Reshaping a minibinder against a helix-turn-helix regulator

The target is a helix-turn-helix transcriptional regulator from Paenibacillaceae.

Target sequence: MLGHVLIPENIGSTGSPDALTHAEREVLQLLAKEKTNKEIALELAISQRTVEYHLASINQKLGVKTRIGAIVKGFELGLLF

Starting minibinder: SSILKAAKHFLRINKRILKNVKDPETRERLKRIIDRTTAIITTATDDTTTDDDTTDDDTITDDEAEAYTNPDFIEENERNVERLDQLIKRRLA

Structure prediction before any mutation:
């Protein structure tokens, strides 16, 4: 037991603790296409409240505060083309 | 083209925010963002026209637009315009 190396957070030097989920990636793609929260909700068959929740999670994971910040960061990270 | 569309979207959002701001310092920061973004788009398209026919942008809510007048969000967007410039230049290189 005492031979274990316990890694408290991330093992990699640049890795995020949480990658975007499939739903979050779908939301991000639609944001980049200038979709409103209502349009995103319709296309994904979810509520607008759920879209807002995903946006908040994306913002937190990408370290941004704004919808445009998420889009820009998405291009920087290769999540958008 | 996708990054260029994002830059045009960014321009429209900041113009909408500017319409509701009265604080002179905040207005000047937003005007600089708008002018810089316009120049980036114009340089990238070799086109002197911008497709800004309206100041309304339904992609954000009224509450979201008001929140964007917050200094922290304006600071982020000042950095976002420069990130857009670098992304666009990388695409052209």
């Amino acid at each position: 037991m005492l031979g274990h190396v316990l890694i408290p957070e991330n093992i990699g030097s640049t890795g995020s603790p949480d990658a975007l989920t499939h739903a979050e990636r779908e939301v991000l793609q639609l944001l980049a296409k200038e979709k409103t929260n209502k349009e995103i909700a319709l296309e994904l068959a979810i509520s607008q409240r759920t879209v807002e929740y995903h946006l908040a999670s994306i913002n937190q994971k990408l370290g941004v505060k704004t919808r445009i910040g998420a889009i820009v960061k998405g291009f920087e990270l290769g999540l958008l083309f | 083209s996708s990054i260029l569309k994002a830059a045009k979207h960014f321009l429209r959002i900041n113009k909408r925010i500017l319409k509701n701001v009265k604080d002179p310092e905040t207005r000047e920061r937003l005007k600089r963002i708008i002018d810089r973004t316009t120049a980036i788009i114009t340089t990238a398209t070799d086109d002197t026209t911008t497709d800004d026919d309206t100041t309304d942008d339904d992609t954000i809510t009224d509450d979201e637009a008001e929140a964007y007048t917050n200094p922290d969000f304006i600071e982020e967007n000042e950095r976002n315009v420069e990130r857009l410039d670098q992304l666009i230049k990388r695409r052209l290189a």

Every structure and outcome here is predicted by computer, not measured in an assay.

What does A6R + R83A do to the starting design? Predicted binding is far weaker. Binder A6, in helix 1, only grazes target I71 and F75, while R83, in helix 4, lies against target V72 and forms a salt bridge with target E76. Arginine may crowd the first spot, but the variant cannot be placed reliably, so neither swap can be singled out.

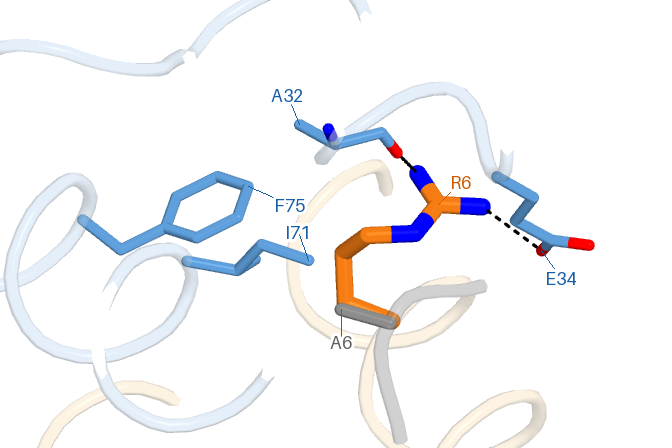
A6R near target A32, E34, I71 and F75, with the old side chain gray, the new one orange and the target blue. Throughout, dashed lines are the polar contacts of just the one model drawn; a bond that most other predictions lack is treated as absent in the text.

How does R12Y + R91W fare? It ranks lower than the parent sequence, the best design so far. Binder R12 gives up its salt bridge to target E34, and R91 had only brushed target F81. Neither aromatic replacement finds a lasting contact, so the lost charge pair is a plausible cost.

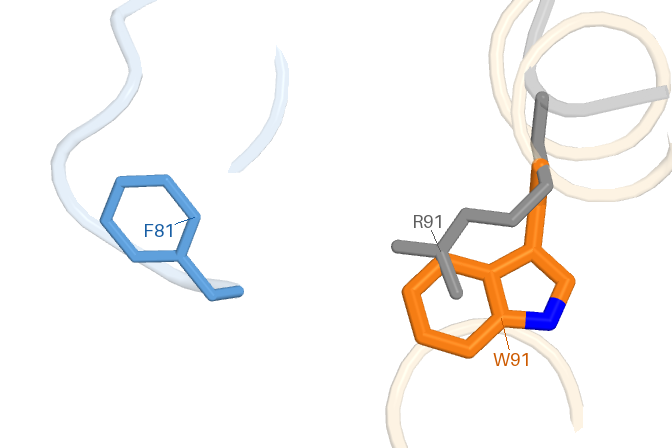
R91W beside target F81.

What about F10Q + F73D + E76D? This round scores far below the parent, with no dependable bound structure. In the parent, binder F10 rests on target I68, F73 covers target K65 and T66, and binder E76 hydrogen-bonds to that same loop. Removing two rings and shortening the acid probably disturbs both packing and hydrogen bonding.

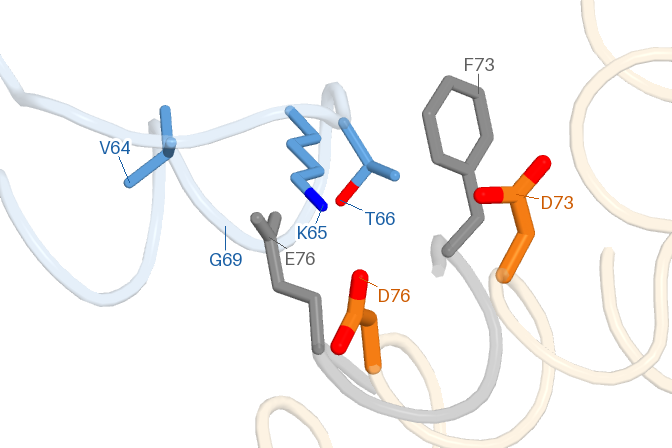
E76D and F73D with target V64, K65, T66 and G69.

And E64K + E76D? Predicted binding is much weaker. Reversing the charge at binder 64, in helix 3, removes a salt bridge to target R67. Binder D76 still hydrogen-bonds to target T66 but loses glutamate's bonds to the K65 and T66 backbone, perhaps because it is one carbon shorter. Either loss could matter.

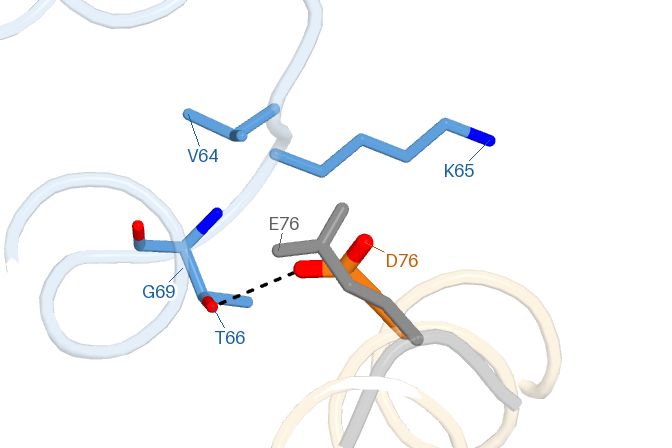
E76D next to target V64, K65, T66 and G69.

Does H9Y alone make a difference? It ranks about level with the parent, which stays. Like histidine, the binder's tyrosine lies against target E34 and I68, and it also reaches I71. The extra contact brings no evident benefit.

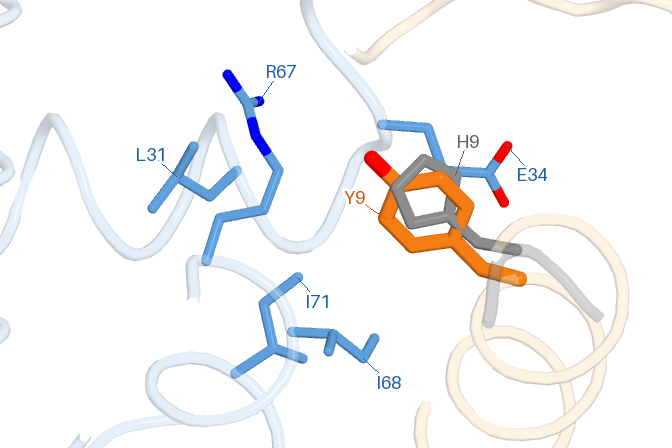
H9Y among target L31, E34, R67, I68 and I71.

Where does K5Y + F10L + Y68W land? Below the parent. Binder Y5 skims the target much as lysine did, and L10 keeps the contact with target I68. Binder Y68, however, had rested on target T66 and hydrogen-bonded to the R67 backbone, and tryptophan holds neither contact. Binder T59 also loses its backbone bond to target R67. The bulkier ring, lacking a hydroxyl, is the likeliest culprit.

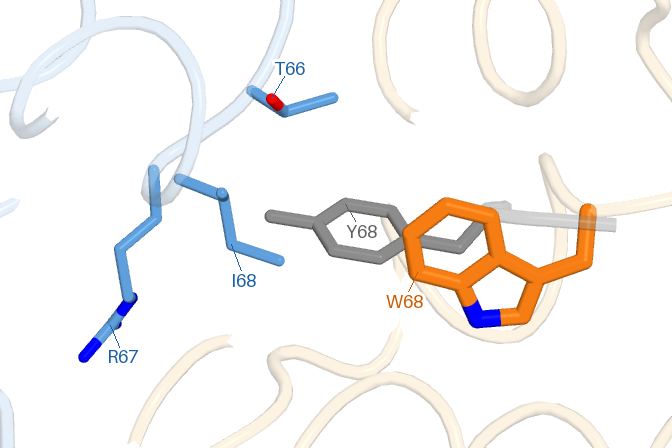
Y68W alongside target T66, R67 and I68.

What happens with E76L by itself? Predicted binding is weaker. The binder's leucine still touches target K65 but cannot make glutamate's hydrogen bonds to K65 and T66, and the salt bridge from binder E64 to target R67 disappears too. This target loop seems to need a polar partner with enough reach.

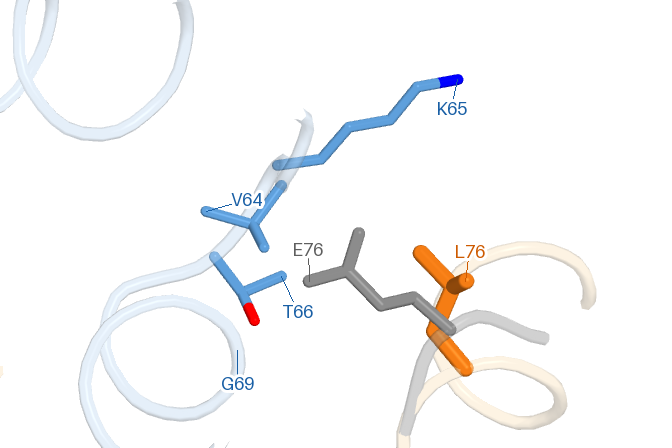
E76L facing target V64, K65, T66 and G69.

How about S2D + R83M + L87F? The trio ranks lower. Binder D2 stays against target F75 but drops serine's hydrogen bond to the F81 backbone. Binder M83 preserves the packing without the salt bridge to target E76, and F87 meets target F75 and E76 just as leucine did. The polar losses may contribute, though neither is tested alone here.

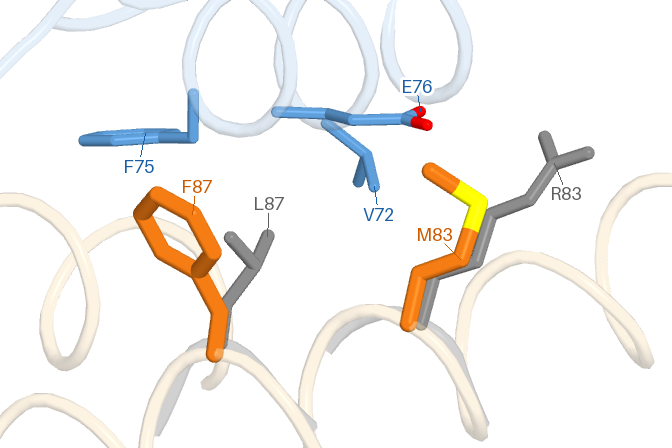
L87F and R83M with target V72, F75 and E76.

What comes of A6E + D72N + L84A? It scores far below the parent, and its position on the target is uncertain. The swaps put a charge near hydrophobic target I71 and F75, neutralize the binder acid that pairs with target K65, and trim a leucine resting on target V72. Any of them could be responsible.

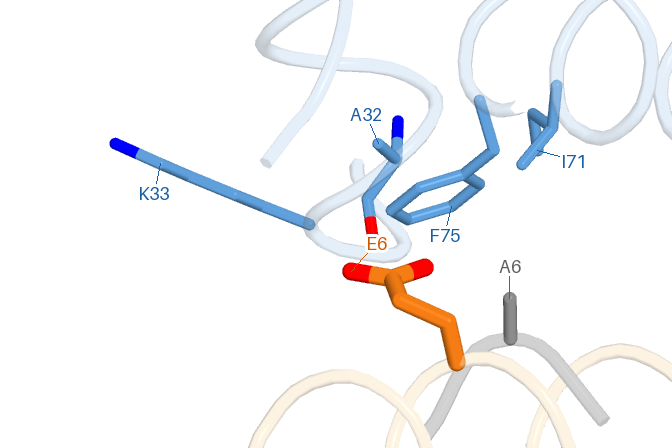
A6E, laid onto the parent's pose, near target A32, K33, I71 and F75.

What is the effect of K5R + H9L? Predicted binding is stronger, and this becomes the parent sequence. Binder K5 hardly reached target E34, whereas arginine forms a salt bridge with it and hydrogen-bonds to the K33 backbone. Binder L9 keeps histidine's contacts with target E34 and I68, although I13 slips off target I68. Arginine's branched, charged tip offers a natural explanation, but leucine may share the credit.

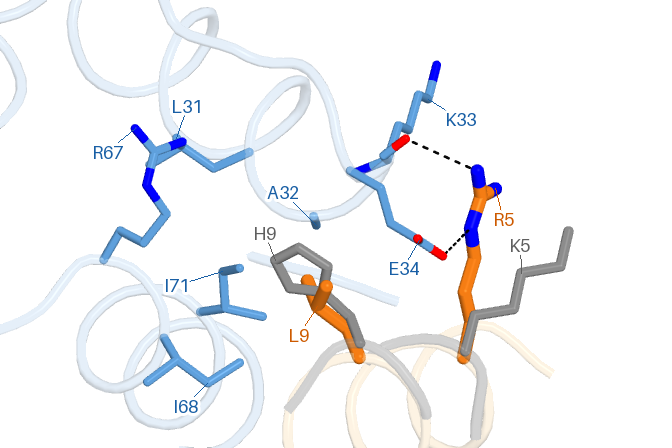
H9L and K5R with target L31, A32, K33, E34, R67, I68 and I71.

How does L9R + F73Q compare? It ranks far lower. Binder R9 gains a hydrogen bond to the target L31 backbone, but leaves I68 and brings its positive charge close to target R67. Binder Q73 still lies on target K65 and T66, without an aromatic face. Repulsion and poorer packing probably outweigh the new bond.

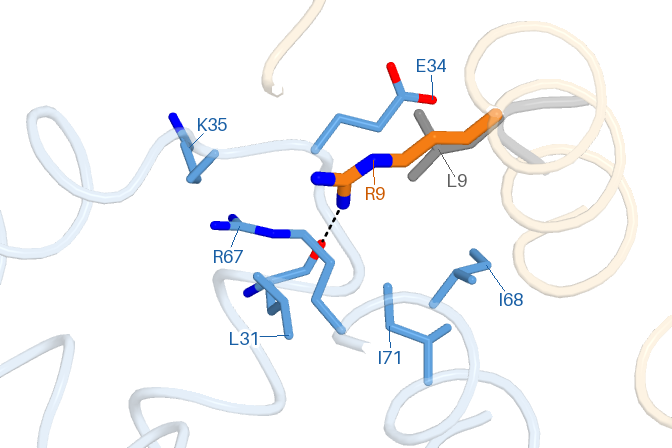
L9R amid target L31, E34, K35, R67, I68 and I71.

Does N70Q change anything? It scores above the parent and is carried forward. This binder loop position has no consistent contact with the target before or after, so the contacts leave the gain unexplained.

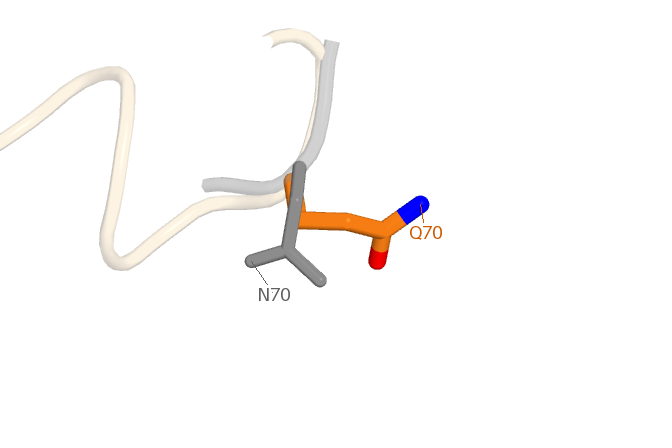
N70Q, with no target residue close enough to be drawn.

What follows from E64D + L87F? Predicted binding is much weaker. Binder D64 keeps its charge but no longer pairs with target R67, suggesting that length matters too. Binder F87 retains leucine's neighbors, target F75 and E76. Elsewhere, binder I60 leaves target R67 and R5 loses its polar links to target K33 and E34, so the disturbance spreads beyond the swaps.

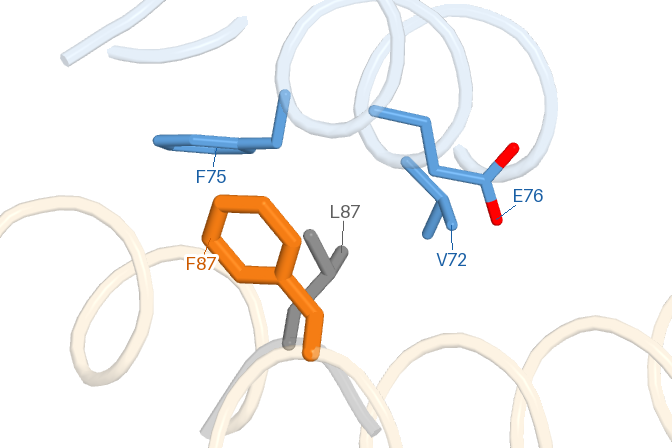
L87F beside target V72, F75 and E76.

And R83N on its own? It ranks lower. The binder's arginine lay on target V72 and E76 and formed a salt bridge with the latter, though it also sat near positively charged target K73. Asparagine offers only a hydrogen bond to target E76, which apparently does not make up for the lost contacts.

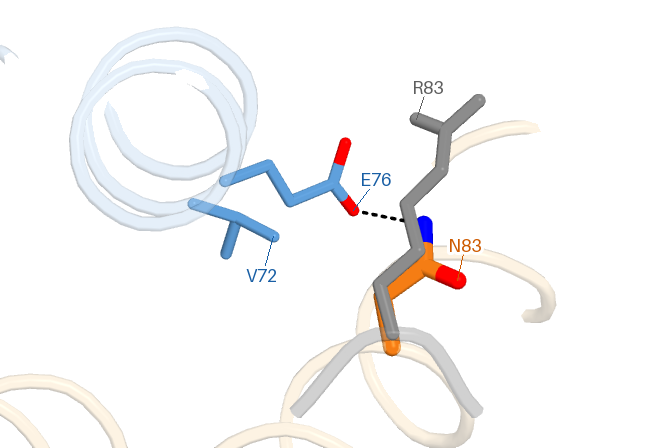
R83N near target V72 and E76.

What does F73Y + N77Q + R83A bring? It scores above the parent and replaces it. Binder Y73 covers target K65 and T66 as before, Q77 still just grazes target T66 and I68, and I13 returns to target I68. Binder A83 touches target E76 with no salt bridge, so that bridge is dispensable in this setting. Removing the charge near target K73 might help, but asparagine removed it too, and no single swap can claim the gain.

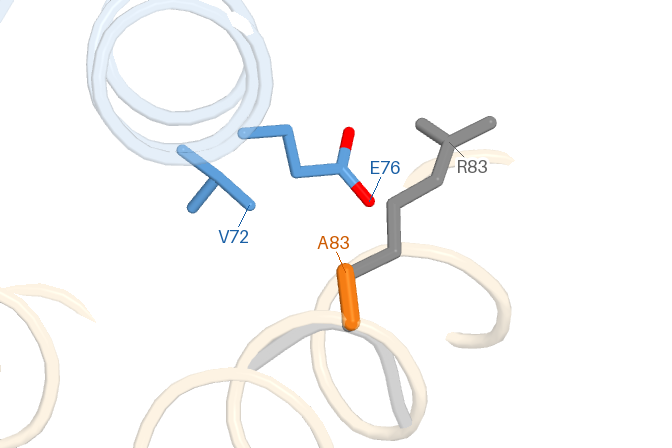
R83A next to target V72 and E76.

How does S2Y + I3V + T59H do? It ranks far lower, and the parent stands. Binder Y2 lies on target F75 and F81 but lacks serine's hydrogen bond to the F81 backbone. Binder V3 still meets target F75, and H59, in a loop, keeps threonine's contact with target E34 and backbone bond to R67. Beyond that one missing bond, the contacts say little about so large a drop.

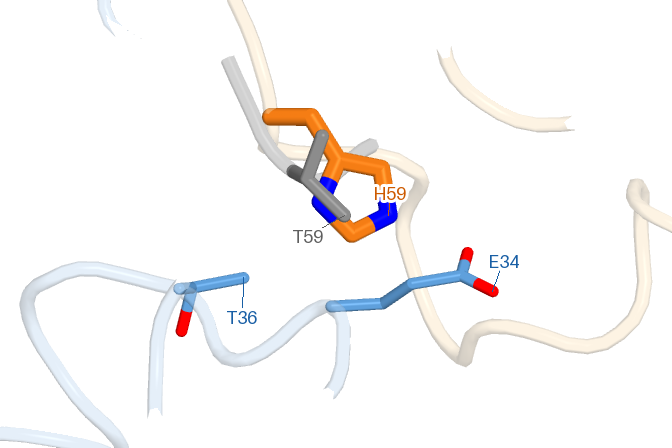
T59H with target E34 and T36.

The best design carries K5R + H9L + N70Q + F73Y + N77Q + R83A. It ranks far above the start, and its interface is predicted with confidence.

Final sequence: SSILRAAKLFLRINKRILKNVKDPETRERLKRIIDRTTAIITTATDDTTTDDDTTDDDTITDDEAEAYTQPDYIEEQERNVEALDQLIKRRLA

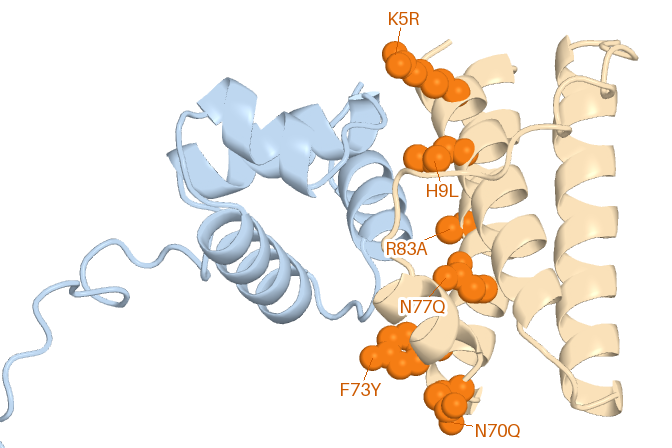
The whole final complex, with the target pale blue, the binder pale orange and side chains that differ from the start as orange spheres.

For this target, the predictions favor a binder that grips the V64 to R67 stretch with well-placed polar groups. On the binder, that means glutamate at 76 for the target's K65 and T66 backbone, glutamate at 64 and tyrosine at 68 for target R67, and aspartate at 72 and an aromatic ring at 73 for target K65. Binder arginines at 5 and 12 suit target E34, and serine at 2 bonds to the target F81 backbone. Binder L9, F10 and I13 cover target I68, while I3, A6, L84 and L87 cover target V72 and F75. Binder 83 can be as small as alanine, at least alongside Y73 and Q77.

The predictions argue against leucine at binder 76 and, on the parent where it was tried, asparagine at 83. With less certainty, since these swaps came in groups, they also disfavor shortening either glutamate, placing positive charge near target R67, putting a larger, charged residue at binder 6, and using bulkier aromatics at 2, 68 or 87.